Changing a nanobody against a HEPN domain-containing protein

The target, a HEPN domain-containing protein from the Terrabacteria group: MALPPEEVVTTAVCFHCQQFVEKALKAFLVFHSADFPRTHNLEYLKELCARIDADFTSLDVEPLELYAVEIRYPGDYPIPMVEEAAECLKITEVIREFIEQKLGVSFESV

The starting nanobody, numbered sequentially along its chain: QVQLVESGGGLVQVGGSLRLSCVVSGSISSSYDMGWYRQAPGKRREMVADIMPSGTTDYAGSVKGRFTISRDNAKKTSYLQMNNVKPEDTGVYYCRLVDEYDYWGQGTQVTVSS

Predicted starting complex, target first:
């Protein structure tokens, strides 16, 4: 059963936001030669980053946690509204700029 | 179903030693962290010690030099050796395992008596 076009876009946006933030947190850890397990848990990855740089404590990754792996059935996750997808993008941009400043690099746009 | 079971808690005199164990049952990834956290009444749960798959360890400043975390991957067990304990070490100690998922034990009470 196909989702309406708007729901496909909002779902894809939120998944890509989660993936971007996960990879950005892991990039910070790799930059500092820090070890970490194979995980998609953004709060744990943030906690590991905060052990290196306490400024990470202020980042809010909770809204993106829902879009990590293990969504198995159409009814297992809420389909994001346009406003929720816009919030995911906003949160992701904040985190992107934060990590870019910490690493002195520029990531490609999400 | 993954379960974490802590043991070894109890009453210990100031300056004494105690060893906590956490045994993991069930299927887990080959790449996982194990850690110990603690919570005193009225305070937030805090990290005490962590040990990565590589064996790399990290400690809270308040326990560094007194506590040692180790793991036995064959037994899927982590240990927290607590030496020279202080009253501020009193609290419930929780085992944590992080692989693709985040697992917590039920906790074991450690009480340091002066």

None of these binders was made or tested; all structures and binding effects are predictions.

1. The first mutant was M52L/V98I. The binder's M52, in CDR2, lay against target D35 and L48, and its V98, in CDR3, against target Y44. This variant was predicted to bind far less tightly than the baseline (the best design so far, here the starting one). It had no reliable pose. Both changes kept a hydrophobic side chain, so shape may have mattered, but neither could be blamed alone.

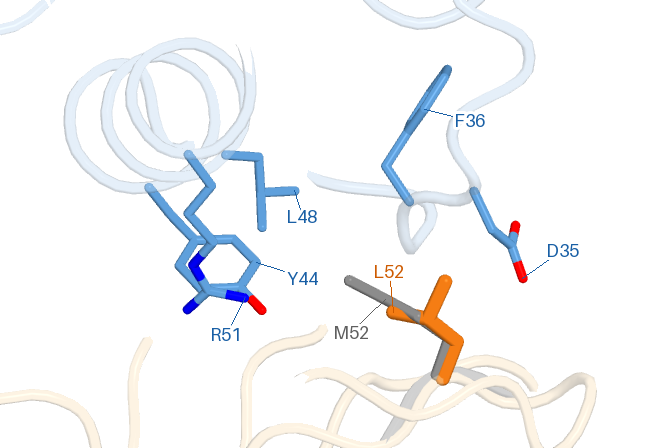
M52L near target D35, Y44 and L48, with the old side chain gray, the new one orange and target residues blue. Only one of the repeated predictions is pictured each time, with dashes for its possible hydrogen bonds; the text goes by what most predictions agree on, which may be fewer bonds.

2. S29Y/Y32W/D33K altered CDR1. S29 and Y32 only grazed target R38 and P37, respectively, while D33 rested on P37 and Y44 and hydrogen-bonded to Y44. The changes appeared to compromise predicted binding severely, leaving the binder's placement uncertain. Three larger side chains may have crowded the loop against the target.

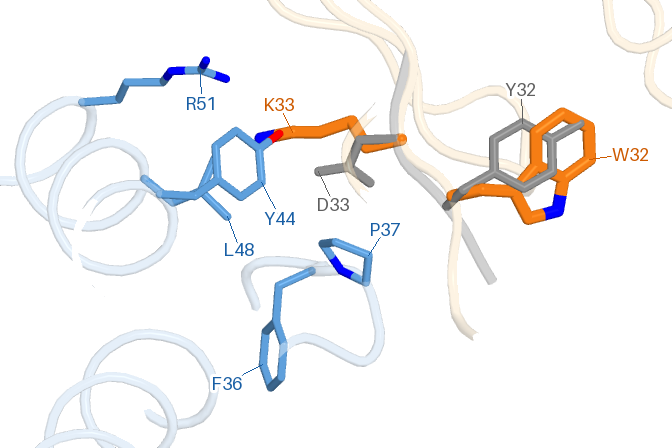
D33K and Y32W near target F36, P37 and Y44.

3. D99S/E100P/Y101R changed consecutive CDR3 residues. The backbone of D99 hydrogen-bonded to target T39, E100 formed a salt bridge with target R38, and Y101 had no lasting contact. The combination appeared highly detrimental to modelled binding, and no dependable complex emerged. It removed two negative charges, added a positive one and constrained the backbone with proline, any of which could have upset the loop.

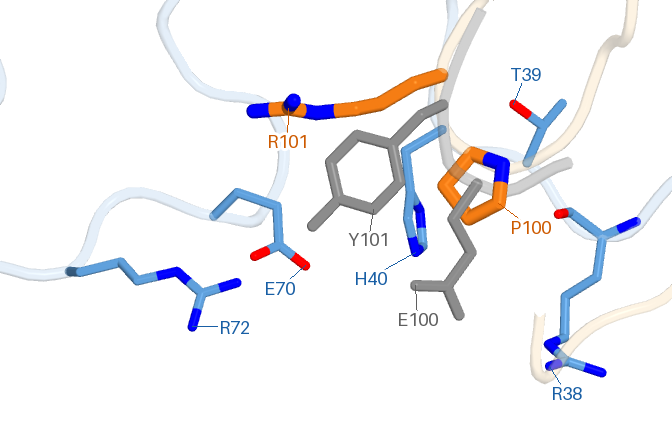
E100P and Y101R near target R38, T39 and H40.

4. D99R changed only the CDR3 residue whose backbone bonded to target T39. The variant showed greatly reduced predicted binding, with no trustworthy pose. A backbone contact did not explain this, since arginine offers the same backbone. The aspartate may have supported the loop's shape, or arginine may have been repelled by target R38.

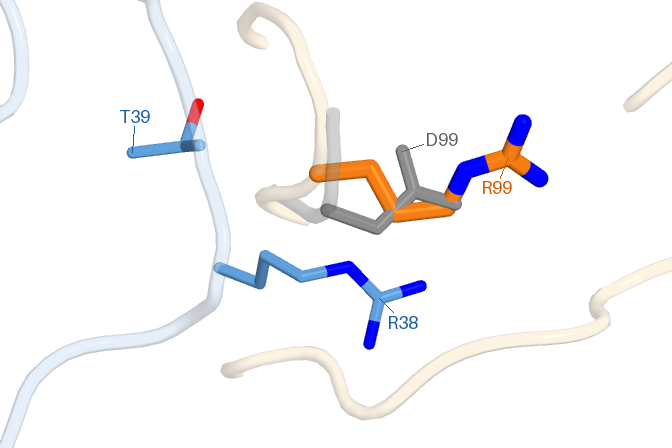
D99R near target R38 and T39.

5. E100H replaced the CDR3 glutamate paired with target R38. This variant was expected to bind much less tightly than the baseline and could not be placed with confidence. Histidine could not form that salt bridge, but its bulky ring may also have fitted poorly beside the target's R38–H40 loop.

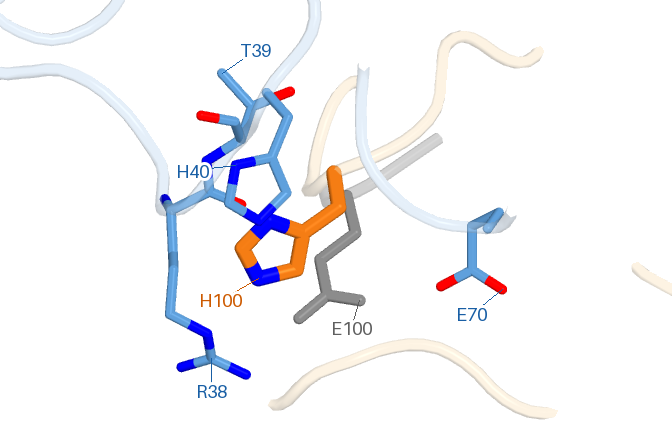
E100H near target R38, T39 and H40.

6. R96Y replaced a CDR3 arginine that lay on target Y44 and formed a salt bridge with target E47. The change appeared to weaken predicted binding sharply, and the pose became unreliable. Tyrosine can pack against another ring, but it lacks the positive charge that probably suited this acidic part of the target helix.

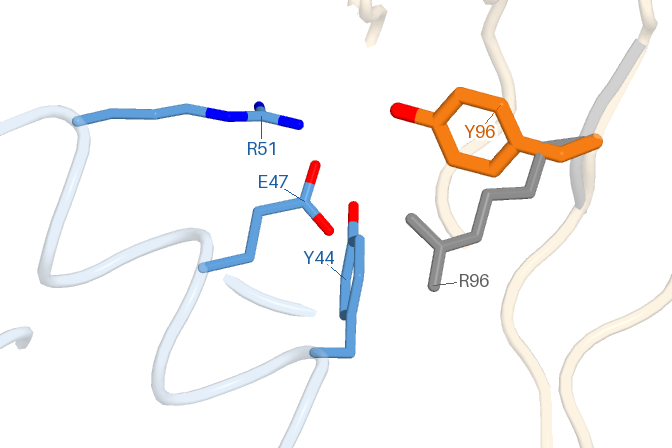
R96Y near target Y44, E47 and R51.

7. M52Q changed the CDR2 methionine that touched target D35 and L48. It appeared beneficial to predicted binding and became the baseline. Q52 stayed against D35 and hydrogen-bonded to its backbone. Binder V98 gained contact with target P37 and T39, and binder D58 with R51, while binder Y37 and M47 lost contacts with R51 and S54 lost its bond to D35. Glutamine probably suited the site because it offered a similar reach to methionine with a polar tip.

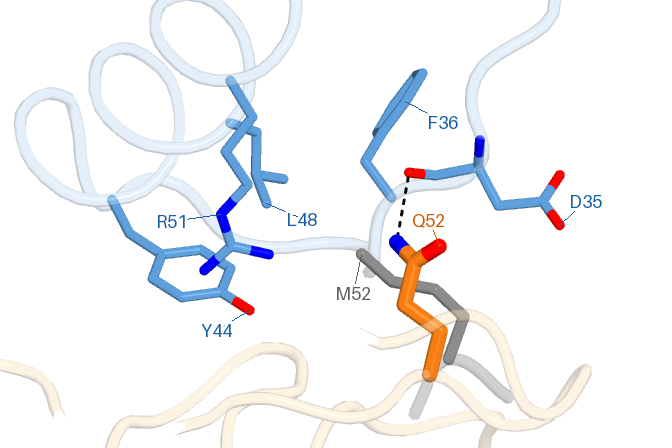
M52Q near target D35, F36 and Y44.

8. D50S/S54R/V98P spanned two loops. In CDR2, D50 hydrogen-bonded to target Y44 and formed a salt bridge with target R51, while S54 only brushed D35. In CDR3, V98 sat against target P37, T39 and Y44. The variant showed far weaker computed binding and no credible pose. Losing the charge at 50 or distorting CDR3 with proline could each have been responsible.

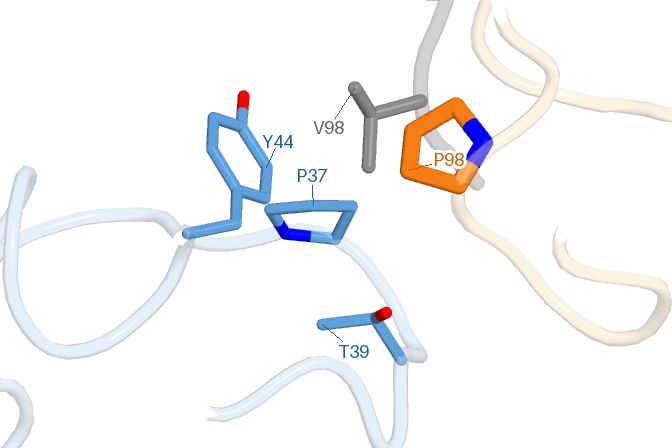
V98P near target P37, T39 and Y44.

9. V98F/E100Q changed the CDR3 valine nestled among target P37, T39 and Y44, and the glutamate that now leaned on target R38. This variant was predicted to bind far less tightly than the baseline, with no settled placement. Phenylalanine may have been too large for the valine's space, although the glutamine could also have contributed.

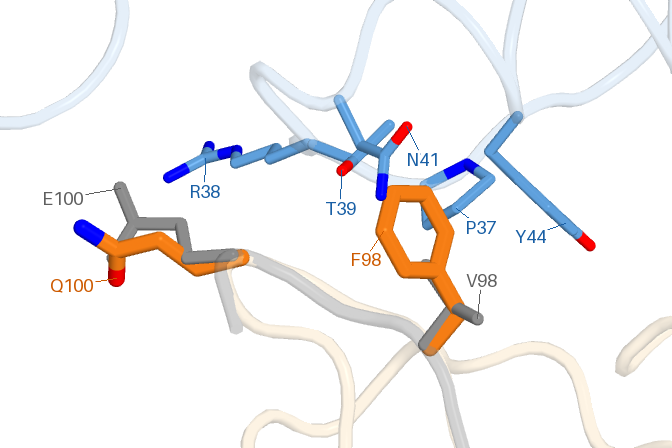
V98F and E100Q near target P37, R38, T39 and Y44.

10. D33A shortened the CDR1 aspartate that touched target P37 and Y44 and hydrogen-bonded to Y44. It appeared to boost predicted binding and was carried forward. A33 still touched both residues, and binder Q52 now bonded to Y44 instead of the D35 backbone. Binder S31 gained a bond to the R38 backbone, and P53 met target F36. A methyl group probably suited the proline and tyrosine rings better than a carboxylate, which is costly to strip of water.

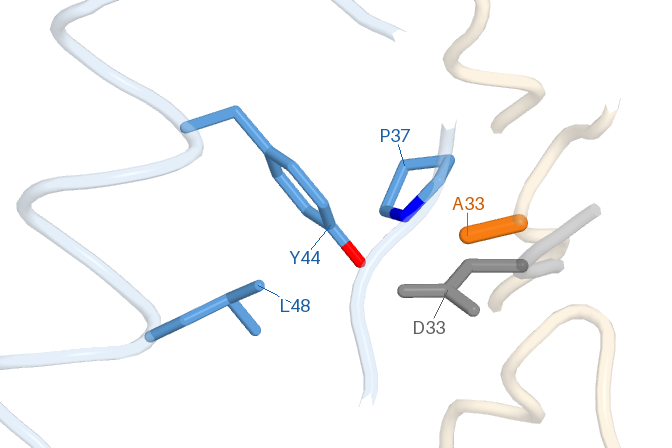
D33A near target P37, Y44 and L48.

11. S30D/S31W changed two CDR1 serines. S30 had no persistent contact, while S31 lay on target R38 and hydrogen-bonded to its backbone. The pair appeared favorable for modelled binding and joined the baseline. W31 covered target P37 and R38, bonded to the F36 backbone and kept a backbone bond with R38. D30 only skimmed R38. Either the larger contact surface or the negative charge near the arginine could have helped.

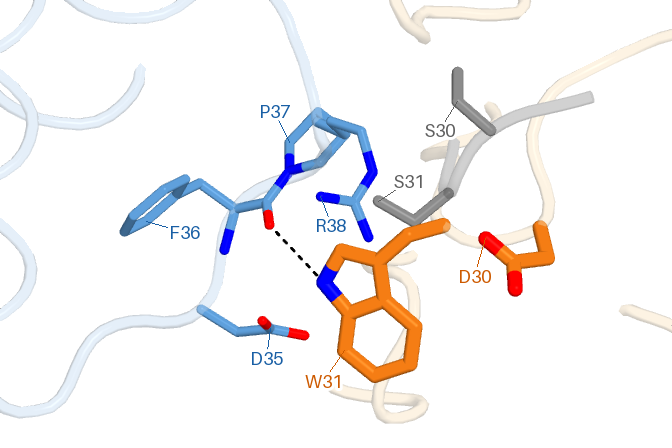
S31W and S30D near target F36, P37 and R38.

12. W31S/T56S removed the tryptophan lying on target P37 and R38 and trimmed a CDR2 threonine with no regular contact. The variant showed essentially unchanged predicted binding, so the baseline was kept. S31 touched R38 and bonded to its backbone, S56 stayed clear of the target, and framework Y37 and M47 picked up target E47 and R51, respectively. The tryptophan seemed dispensable, which pointed tentatively to D30 as the useful change in the previous mutant.

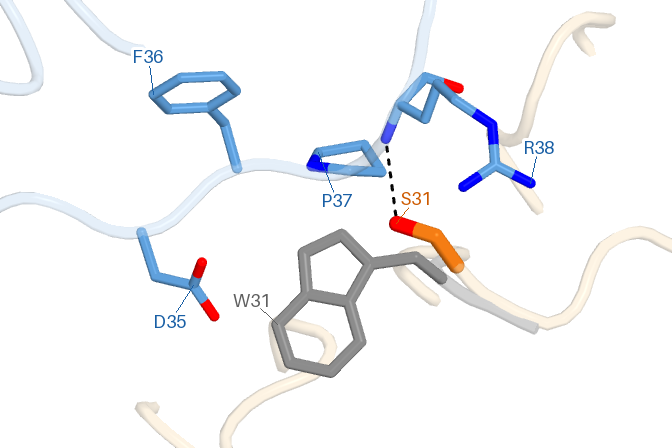
W31S near target F36, P37 and R38.

13. W31S/E100D/D102S combined the same CDR1 reversion with two CDR3 changes. W31 covered target P37 and R38, E100 shared a backbone hydrogen bond with R38, and D102 bonded to target N41. This variant was predicted to bind more tightly than the baseline and replaced it. D100 bonded to target T39 and the H40 backbone and touched H40 and V69, while S31 stayed on R38 and S102 kept the N41 bond. Framework Y37 bonded to target E47 and R51, though CDR2 lost some contact with D35 and F36. The shorter acid may have fitted the target loop better, and serine may have eased repulsion from target E43, but neither was tried alone.

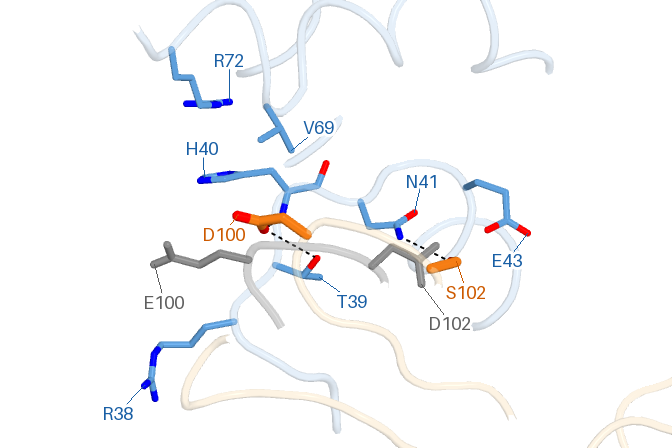
E100D and D102S near target T39, H40, N41 and V69.

14. R96Y/Y101M changed two CDR3 residues. R96 now formed salt bridges with target E43 and E47 and lay on Y44, while Y101 touched target V69. The changes appeared to compromise predicted binding and were dropped. Y96 hydrogen-bonded to target R51, M101 hardly reached N41, and binder D100 lost contact with V69. As in mutant 6, losing the positive charge at 96 was a likely cause, though Y101M may have added to it.

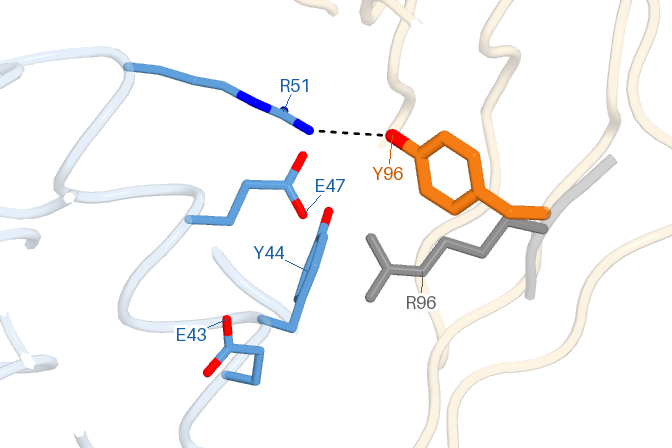
R96Y near target E43, Y44, E47 and R51.

15. P53Y replaced the CDR2 proline resting on target P37. It appeared detrimental to computed binding and was not kept. Y53 made no lasting contact, and binder D100 lost its bond to target T39. The compact proline probably provided a close fit and a loop shape that tyrosine could not reproduce.

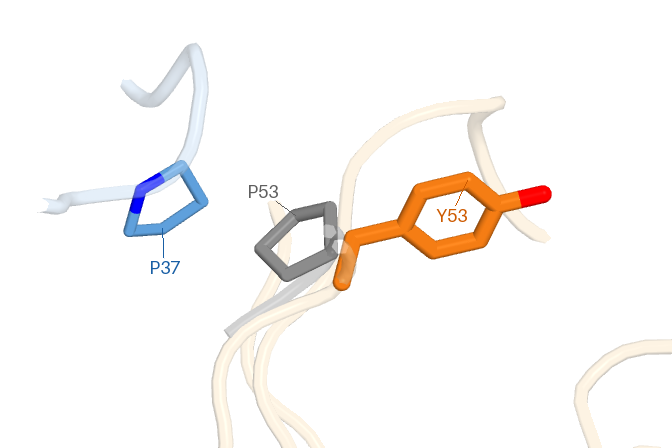
P53Y near target P37.

16. D58N/R96K/D100N changed three charged residues. In CDR2, D58 formed a salt bridge with target R51. In CDR3, R96 paired with target E43 and E47, and D100 engaged T39, H40 and V69. The variant showed about the same predicted binding, and the baseline stood. N58 lost contact, K96 kept the E47 salt bridge, and N100 retained only the H40 contacts. The contacts alone did not explain this tolerance, but a positive charge at 96 and a short polar side chain at 100 may have been enough.

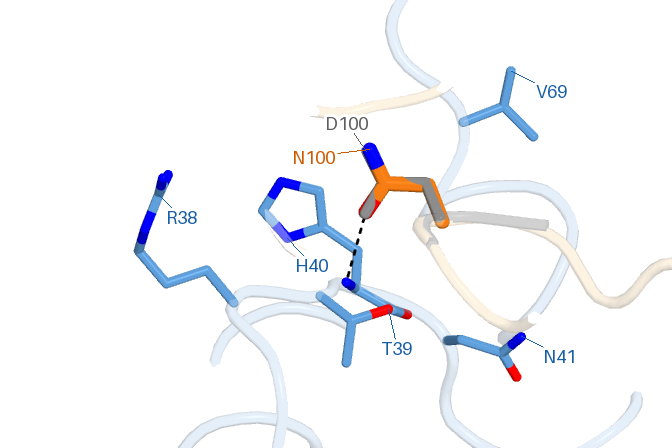
D100N near target T39, H40 and V69.

The best design overall was mutant 13, which differed from the start by S30D/D33A/M52Q/E100D/D102S. It had a confidently modelled interface and was predicted to bind far better than the starting nanobody.

Its sequence: QVQLVESGGGLVQVGGSLRLSCVVSGSISDSYAMGWYRQAPGKRREMVADIQPSGTTDYAGSVKGRFTISRDNAKKTSYLQMNNVKPEDTGVYYCRLVDDYSYWGQGTQVTVSS

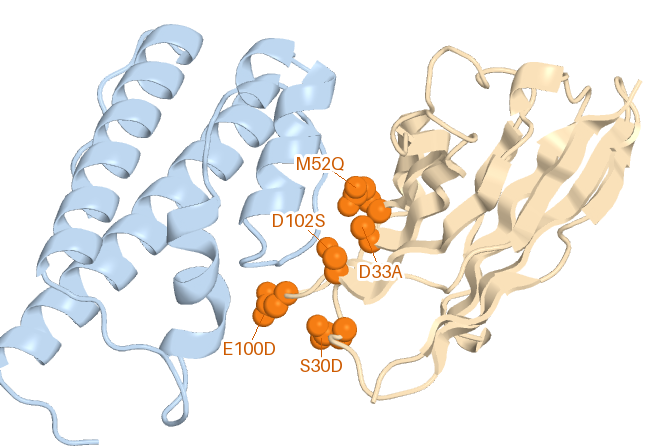
The final complex, with the target pale blue, the binder pale orange and side chains that differ from the start as orange spheres.

The predictions favored a binder that matched the charges on the target's E43–R51 helix. Binder position 96 suited arginine, or apparently lysine, facing target E47. Binder D50 and Y37 engaged target R51, while the extra salt bridge from D58 seemed optional. Around target P37 and Y44, the models preferred compact nonpolar side chains (A33, P53 and V98), with Q52 supplying a hydrogen bond to Y44.

Along the target's R38–N41 loop, the predictions favored small polar residues: D30, which formed a salt bridge with R38 in the final model, S31, D99, aspartate or asparagine at 100, and S102. Tryptophan at 31 was tolerated but seemed unnecessary. The single changes to avoid were tyrosine at 53 or 96, arginine at 99 and histidine at 100. Lysine at 33, serine at 50 and replacements of V98 were also suspect, but they were tried only alongside other changes.